User: My target is a halobacterial output domain-containing protein from Actinosynnema, possibly one domain of a longer chain. The binder is a 94-residue minibinder.
Target sequence: MPVLEGFTRTEDTPDWIRCWEREISGVPVYVVFTDDESESDVDEEFLTAILSDVDGVVAAARSAAEEHLGSDAFSEPSITLNPPDSMVVRFGECEVEGWGELGVGVDFTGFVVTGVTDFADAEDAEDAEAEHEGH
Starting binder: MTIKEELRIKVNLVIVLLKKLKKKLLKEAESPKVKATGVTKEDIRKVFKSAKKAMKILLKEISSTSDEEIKAKVSFTLANQGVQIDELISKMRQ

The predicted pose of the binder on its target:
Amino acid sequence: MPVLEGFTRTEDTPDWIRCWEREISGVPVYVVFTDDESESDVDEEFLTAILSDVDGVVAAARSAAEEHLGSDAFSEPSITLNPPDSMVVRFGECEVEGWGELGVGVDFTGFVVTGVTDFADAEDAEDAEAEHEGH
Amino acid sequence: MTIKEELRIKVNLVIVLLKKLKKKLLKEAESPKVKATGVTKEDIRKVFKSAKKAMKILLKEISSTSDEEIKAKVSFTLANQGVQIDELISKMRQ
């Protein structure tokens, strides 16, 4: 039952935004569900590991972003768990020219970094989407 | 925390949610069932492009708009995008 103990439903959102949140050490932690997901899809051990070391998760994400972009000028971190075992660490502020208008995300599967993305990458959608789809 | 800080956090969260949902729906669009509905990947991309653009506009306006006005605009924009996304999903899964 209390997989999301200490989390609260994100307020003042339409019903299609199914998200729960908690703050640890000044870092918002979110769990986000699509329409076919529920609390039973959450890997409880993974979530517990994130919550026990939020600062370590943020530090790992910052290192990955720095390695990718050559800067450590990232702030306003948040963690979003995508059940069962994926997460994104997002930095809402970034001082890297040409990046970060909507923030920079560091994607994880488990605790392994799988990518660093500019959240504004779909702003000129046709070219950006073609690149994403083509791999 | 100020109202503007709260709204900025909410809009940023929606941007993350939109990315997750778009990826899921694009994958569903590969199935024969969705193809039979007539909804294409391009239809999906257009809906999500519009939603993401709306979030960018909100982020740019938060600092320069009164608390009362921006709170109302965020609420209205999220509701509108919610309707668009719900209609898209309903068509894909009819």
């Amino acid at each position: 039952m209390p997989v999301l103990e200490g989390f609260t439903r994100t307020e003042d959102t339409p019903d299609w935004i199914r998200c729960w949140e908690r703050e640890i050490s000044g870092v918002p932690v979110y769990v986000v569900f699509t329409d076919d997901e529920s609390e039973s899809d959450v890997d409880e051990e993974f979530l517990t590991a994130i919550l026990s070391d939020v600062d370590g998760v943020v530090a790992a994400a910052r290192s990955a972003a720095e390695e990718h972009l050559g800067s450590d000028a990232f702030s306003e971190p948040s963690i979003t768990l995508n059940p069962p075992d994926s997460m994104v660490v997002r930095f809402g502020e970034c001082e890297v020219e040409g990046w970060g208008e909507l923030g920079v995300g560091v994607d994880f599967t488990g605790f392994v970094v799988t990518g660093v993305t500019d959240f504004a990458d779909a702003e000129d959608a046709e070219d950006a989407e073609a690149e994403h789809e083509g791999h | 925390m100020t109202i503007k800080e709260e709204l900025r956090i909410k809009v940023n969260l929606v941007i993350v949610l939109l990315k997750k949902l778009k990826k899921k729906l694009l994958k569903e669009a590969e199935s024969p069932k969705v193809k039979a509905t007539g909804v294409t990947k391009e239809d999906i991309r257009k809906v999500f492009k519009s939603a993401k653009k709306a979030m960018k506009i909100l982020l740019k306006e938060i600092s320069s708009t009164s608390d009362e006005e921006i709170k109302a605009k965020v609420s209205f924009t999220l509701a509108n995008q919610g309707v668009q996304i719900d209609e898209l999903i309903s068509k894909m899964r009819q």
What does the site look like?

Reply: It has a greasy centre with acidic surroundings. Target residues W16, I17, C19, Y30 and V32 offer nonpolar and aromatic surface, while D35, D36, E37, E76, E93 and D107 supply negative charge. The binder's helix 1 lies across most of this, with helices 3 and 4 contributing at the edges. In the starting model, binder L17 sits against target W16, I17 and V32, R8 pairs with E76 and E93, and K20 pairs with E37. Structures and outcomes here are all computed; no experiment stands behind them.

User: Take the start as the incumbent. Should I prioritize K56R/D86S when choosing which binders to make?

Reply: Binder K56, in helix 3, rests against target L102; D86, in helix 4, only grazes W16. There is no particular reason to prioritize the pair: predicted binding is about unchanged, and the incumbent stays. R56 keeps L102 and adds A120, including a hydrogen bond to its backbone, but S86 has no steady contact. Elsewhere I15 lets go of L102 and K19 loses its hydrogen bond to T117, so gains and losses may roughly cancel.

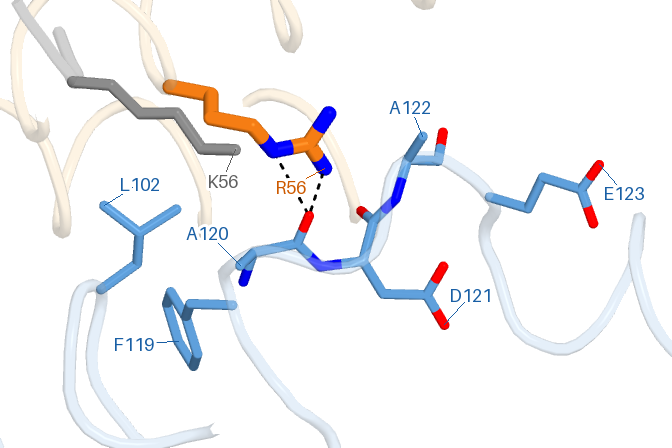
K56R near target residues L102, A120 and E123, with the old side chain in gray, the new one in orange and the target's residues in blue. The close-ups each come from a single predicted structure, whose polar contacts are dashed; some don't hold up in repeat predictions, and the text doesn't count them.

User: Does binding survive K20R/R93Y intact?

Reply: K20, in helix 1, does a lot: it hydrogen-bonds to the backbone of target V32, lies along T34 and N82, and pairs with E37. R93, in helix 4, pairs with D35. The prediction is no, binding weakens, and the incumbent stays. The model doesn't settle on a pose, so there are no new contacts to read. Tyrosine can't replace arginine's positive charge opposite D35, which may be part of the cost, but the trial doesn't separate the two swaps.

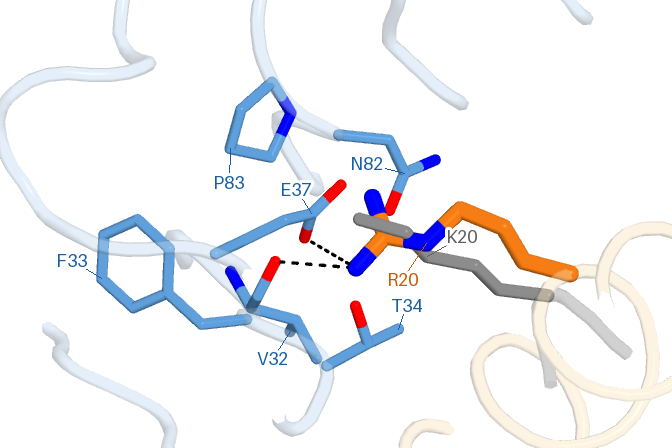
K20R beside target residues V32, T34, E37 and N82.

User: How does K19Y/K56R alter the way the binder recognises the target?

Reply: K19, in helix 1, pairs with target D107 and hydrogen-bonds to T117; K56 sits against L102. Recognition is predicted to improve, and this double variant becomes the incumbent. Y19 hydrogen-bonds to both D107 and T117 and lies against them and F119. R56 pairs with E101 and D121, and K23 picks up D107. A likely reason is that tyrosine offers an aromatic face as well as a polar group, though R56's new charge pairs could matter just as much.

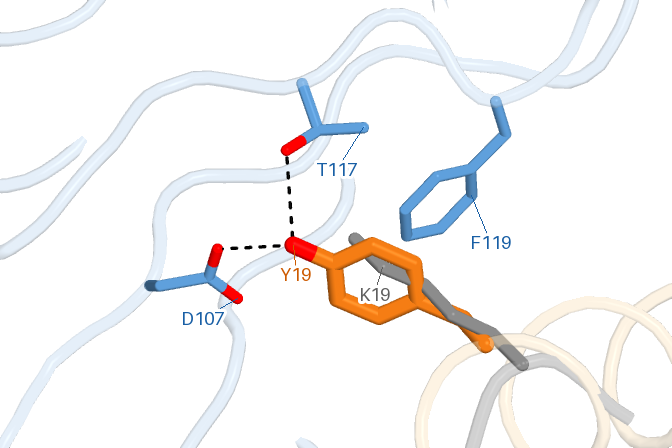
K19Y with target residues D107, T117 and F119.

User: Is binding to the target worse or better with K52E?

Reply: K52, in helix 3, touches target L102 and hydrogen-bonds to the backbone of F119. The predicted answer is better, and E52 joins the incumbent. The contacts don't explain it well. E52 keeps L102 but loses the F119 bond, and the whole pose shifts: I15 reaches R90, L17 reaches C19 and K20 reaches V32, while N12 and L13 each give up a contact. Because this swap is alone, the gain belongs to it, even if the mechanism stays unclear.

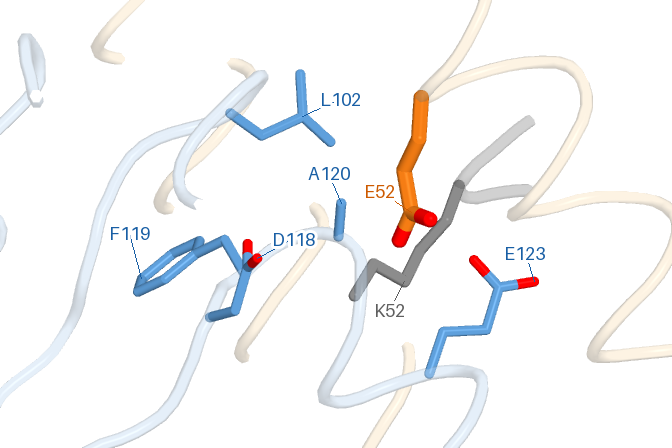
K52E near target residues L102, F119, A120 and E123.

User: Tag the K49R/D86M variant with one of: better, worse, tie.

Reply: K49, in helix 3, lies against target E123 and pairs with D124. D86 now hydrogen-bonds to W16. The tag is worse, by a large predicted margin, so the incumbent stands. No trustworthy pose comes out, so the contacts can't say why. K49R keeps the positive charge, whereas D86M swaps a polar side chain for one poorly suited to hydrogen bonding; that makes M86 a suspect, but no more than that.

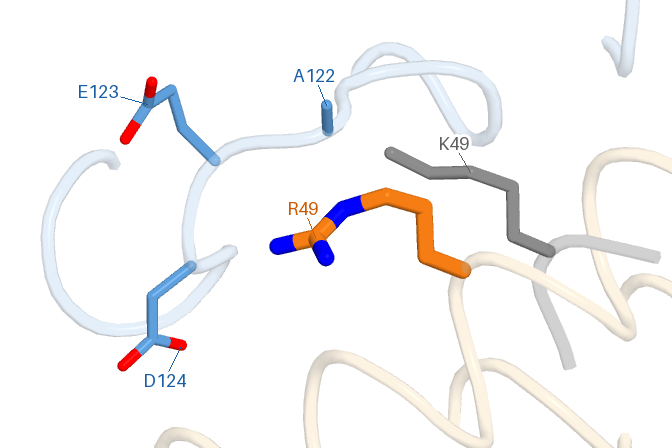
K49R with target residues A122, E123 and D124.

User: Should I prioritize L13H/K22R?

Reply: L13, in helix 1, rests against target Y30, and K22 has only a glancing contact with E123. No, deprioritize it: predicted binding falls, and the incumbent stays. That comes despite extra contacts, since H13 hydrogen-bonds to T10 and E21 and also touches C19 and Y30. The losses lie elsewhere: L17 leaves C19, K20 drops its hydrogen bond to N82, and K49 no longer pairs with D124. Those may outweigh what histidine adds.

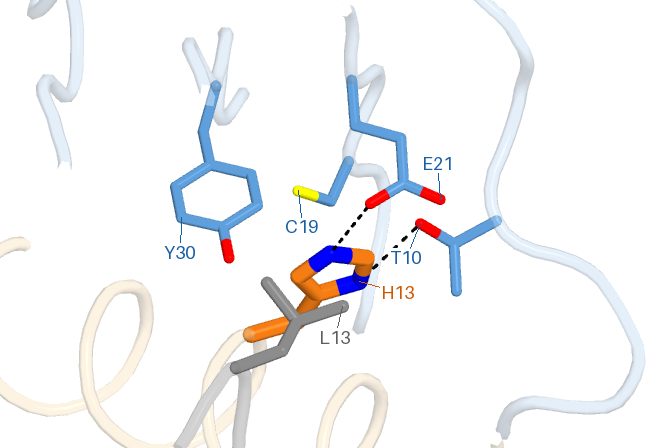
L13H among target residues T10, C19, E21 and Y30.

User: Does binding survive K22L/K49E intact?

Reply: K22 still just brushes target E123, and K49 pairs with D124 while lying against E123. No, the model has binding weakening badly, and the incumbent is kept. L22 finds A122, and Y19 and K23 both reach A125, but E49 holds nothing steadily. The probable reason is charge: an acid at 49 faces target acids where a base had paired with one. K22L can't be cleared, as the two came together.

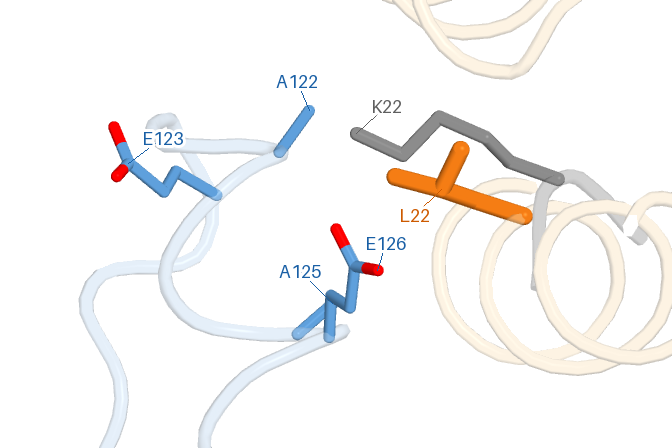
K22L near target residues A122, E123 and A125.

User: How does K20R/I89M alter recognition of the target?

Reply: K20 bonds to the V32 backbone and to N82, pairs with target E37, and lies against V32 and T34. I89, in helix 4, sits on W16. Recognition is predicted to be about unchanged, so the incumbent stays. R20 keeps E37, N82 and T34 but loses V32; M89 still covers W16; K24 loses its pairing with D36. Arginine shares lysine's positive charge, which probably preserves the key pairing with E37.

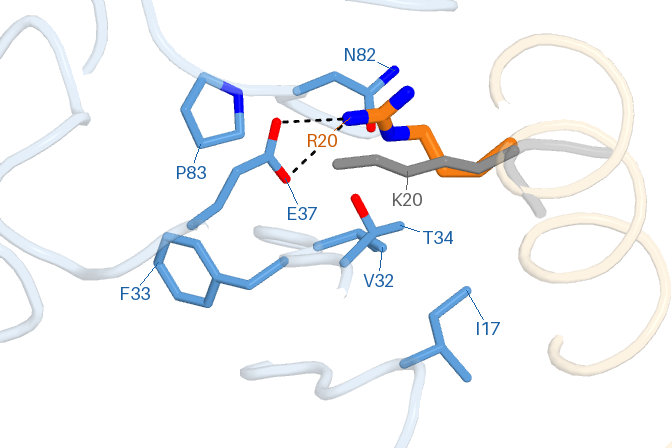
K20R with target residues V32, T34, E37 and N82.

User: Is binding worse or better with L21M/D86N?

Reply: L21, in helix 1, rests on target W16, and D86 hydrogen-bonds to that same residue. Worse, according to the prediction, and the incumbent remains. M21 still covers W16, but N86 makes no steady contact. L17 also loses C19, and K20 loses V32 and N82. Losing the polar contact between 86 and W16 is a reasonable suspect, though the wider losses could be to blame.

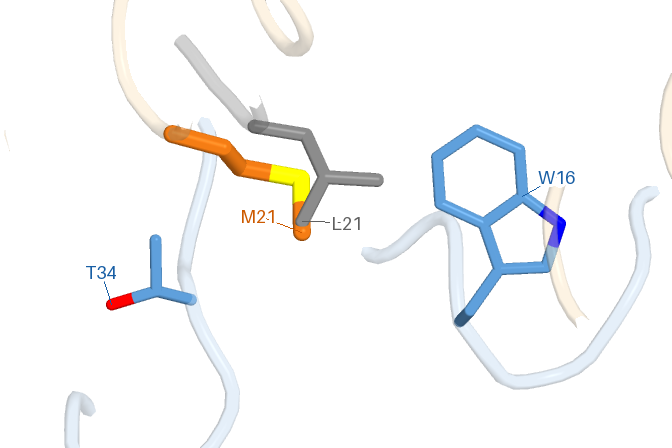
L21M beside target residues W16 and T34.

User: Tag the V16L variant: better, worse or tie?

Reply: V16, in helix 1, sits against target T80. The predicted tag is worse, and the incumbent holds. L16 touches Y30, R90 and F119 instead of T80, and neighbouring L17 loses C19. More contacts don't mean a better fit here; the larger side chain probably disturbs its surroundings. With a single swap, the drop is down to V16L.

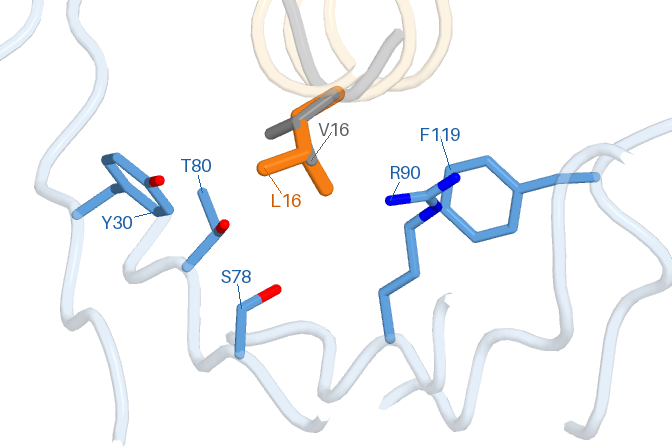
V16L among target residues Y30, T80, R90 and F119.

User: Should I prioritize L21M/G82S?

Reply: L21 rests on target W16, while G82, in helix 4, touches nothing steadily. Yes, prioritize it: predicted binding rises, and both swaps enter the incumbent. M21 keeps the W16 contact, and S82 comes just within reach of P14 and W16. These are small changes, and they don't really explain the gain or show which swap provides it.

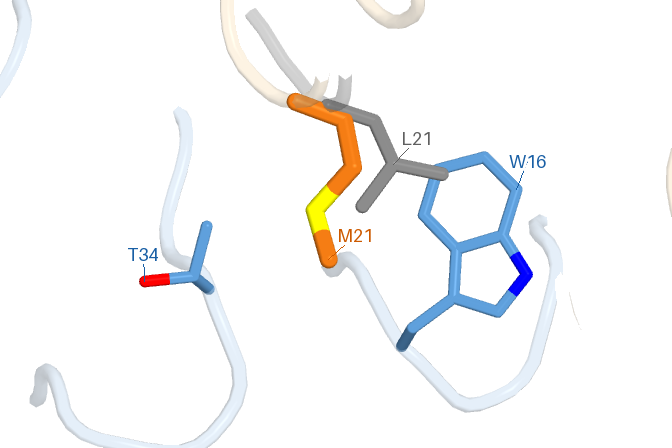
L21M with target residues W16 and T34.

User: Does binding survive K24Y/D86S intact?

Reply: K24, in helix 1, lies against target T34 and pairs with D36; D86 hydrogen-bonds to W16. Yes, and it is predicted to improve, so the pair is carried forward. Y24 gives up the charge pair but touches both T34 and D36, and S86 keeps a hydrogen bond to W16. M21 now also reaches I17, and S82 settles against P14. Those added neighbouring contacts may be the reason, with credit shared between the swaps.

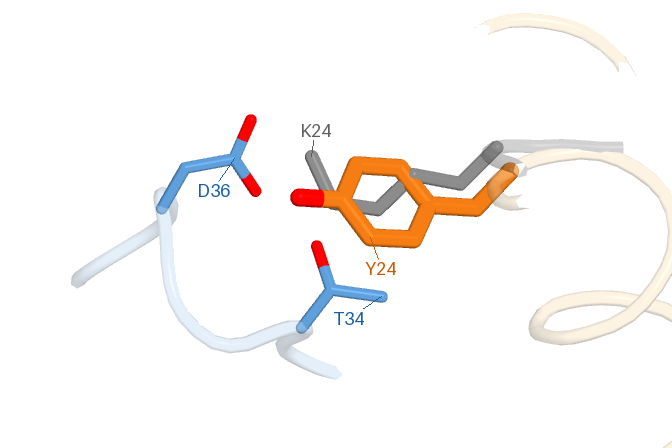
K24Y with target residues T34 and D36.

User: How does L13F/R45A alter recognition?

Reply: L13 sits against target Y30, and R45, in helix 3, pairs with D127. Recognition is predicted to worsen greatly, and the incumbent stays. F13 spreads over T10, T13, C19 and Y30, but A45 barely meets D124, and L17 loses C19. Alanine has no charge to offer D127, a plausible part of the loss; the bulk of phenylalanine may be another.

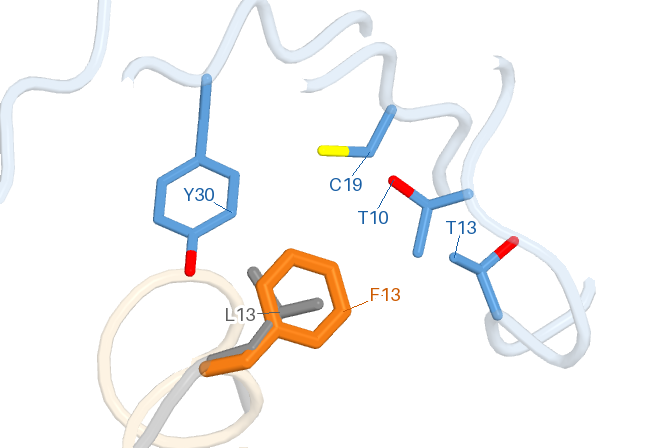
L13F among target residues T10, T13, C19 and Y30.

User: Is binding worse or better with L13K/Y24K?

Reply: L13 touches target Y30, and Y24 lies against T34 and D36. Neither: predicted binding is about the same, and the incumbent is retained. K13 keeps Y30 and pairs with E21, K24 keeps T34 and pairs with D36, and M21 loses I17. The new charge pairs probably make up for the lost nonpolar contact.

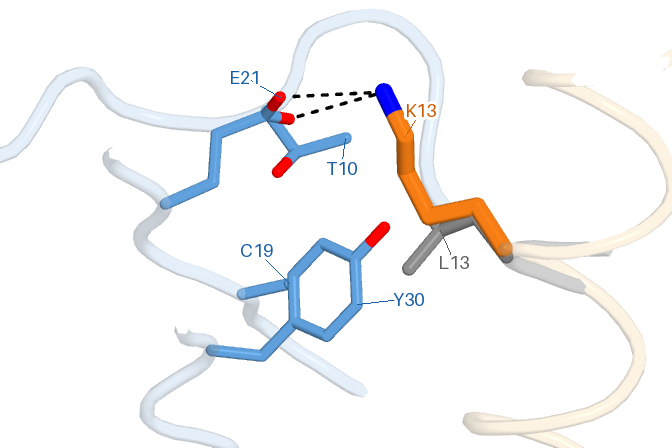
L13K near target residues T10, E21 and Y30.

User: Tag the L17E variant: better, worse or tie?

Reply: L17, in the middle of helix 1, touches target I17, C19 and V32. Worse, by a wide predicted margin, so leucine stays in the incumbent. No dependable pose emerges, so new contacts can't be described. The likely reason is simple: a charged side chain is a poor match for such a nonpolar patch.

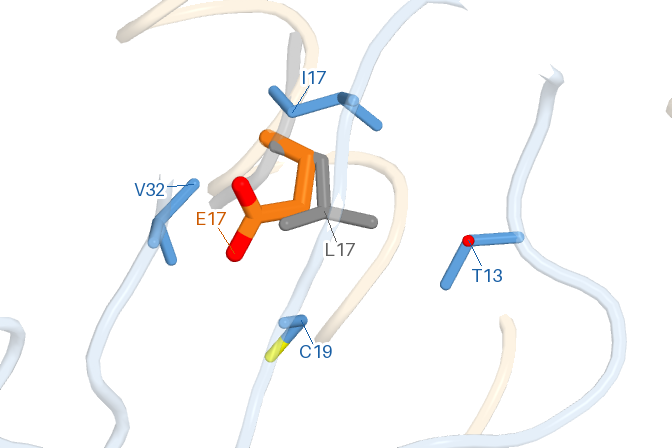
L17E, laid onto the earlier design's pose, with target residues I17, C19 and V32.

User: Should I prioritize L17Y, then?

Reply: The same leucine is being replaced, with the same target neighbours: I17, C19 and V32. No, deprioritize it; binding is predicted to fall sharply, and the incumbent stands. Y17 touches W16, I17 and V32 and hydrogen-bonds to the W16 backbone, but C19 is lost. M21 comes away from W16 and I17, and K20 loses its bond to N82. Tyrosine's bulk probably displaces these neighbours.

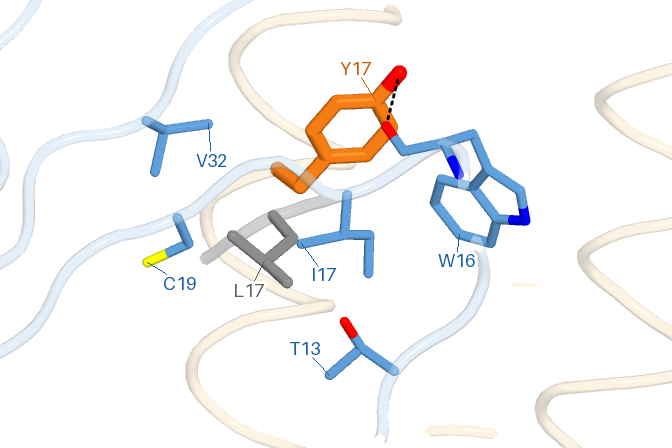
L17Y among target residues W16, I17, C19 and V32.

User: Does binding survive V14M/V16N intact?

Reply: V14, in helix 1, has no steady contact, and V16 sits against target T80. Yes, and it is predicted to improve; both swaps join the incumbent. M14 reaches target P14 and W16, N16 hydrogen-bonds to S78 and R90, and Y19 now touches T117. S86 moves its hydrogen bond from W16 to D15. A longer nonpolar side chain at 14 and a polar one at 16 both plausibly help, but they aren't tested apart.

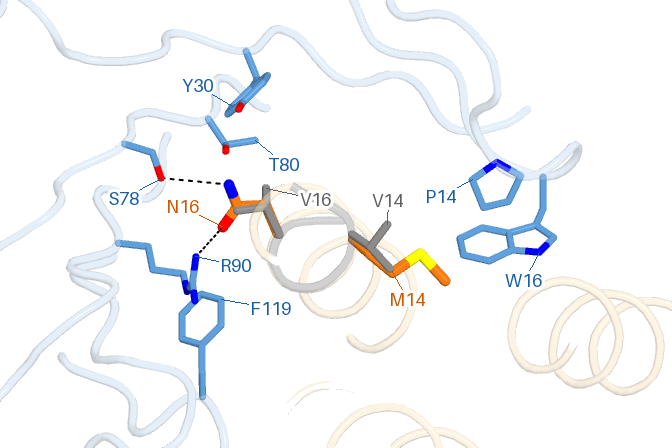
V14M and V16N with target residues P14, W16, S78, T80 and R90.

User: Where does that leave the design?

Reply: That incumbent is the best overall, and it is predicted to be far better than the start. It carries V14M, V16N, K19Y, L21M, K24Y, K52E, K56R, G82S and D86S.
Final binder: MTIKEELRIKVNLMINLLYKMKKYLLKEAESPKVKATGVTKEDIRKVFKSAEKAMRILLKEISSTSDEEIKAKVSFTLANQSVQISELISKMRQ

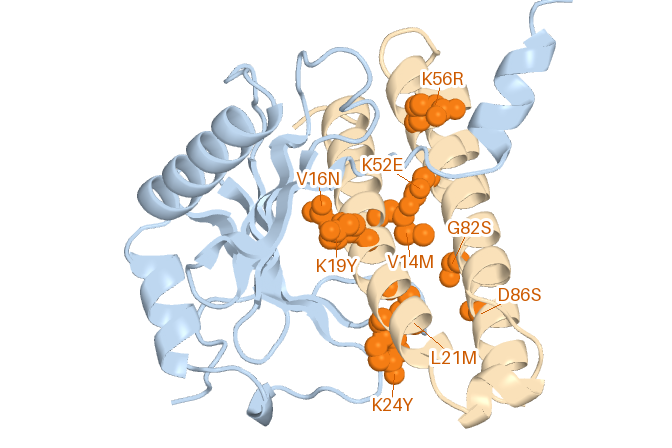
The whole final complex, target in pale blue and binder in pale orange, with side chains that differ from the start shown as orange spheres.

User: So what does this target want from a binder?

Reply: The predictions favor a helix with a nonpolar centre and charged or polar flanks. Position 17 is the clearest: keep leucine against target I17, C19 and V32, and avoid glutamate or tyrosine. Around target W16, nonpolar side chains at 14, 21, 85 and 89 suit the surface, and methionine seems acceptable at 21 and 89.

Position 16 disfavors leucine; asparagine, bonded to S78 and R90, looks promising but arrived with V14M. Tyrosine at 19 suits D107, T117 and F119, though its gain is shared with K56R.

For charge, keep a base at 20 facing target E37; lysine and arginine both look workable. R8, opposite E76 and E93, and R93, opposite D35, fit the same logic, but R8 is never varied and R93 never alone. Keep lysine at 49, since both replacements coincide with large predicted losses, and avoid an acid there especially. More positive charge isn't always better, as glutamate beats lysine at 52 for reasons the contacts leave open.

Some positions are more forgiving. At 24, tyrosine and lysine both fit competitive designs. At 13, leucine is safe and lysine may be tolerated, while histidine and phenylalanine appear only in weaker pairs. Serine works at 86, whereas asparagine and methionine there remain doubtful. Above all, judge a swap by what its neighbours keep: several variants here gain contacts of their own and are still predicted to bind less well.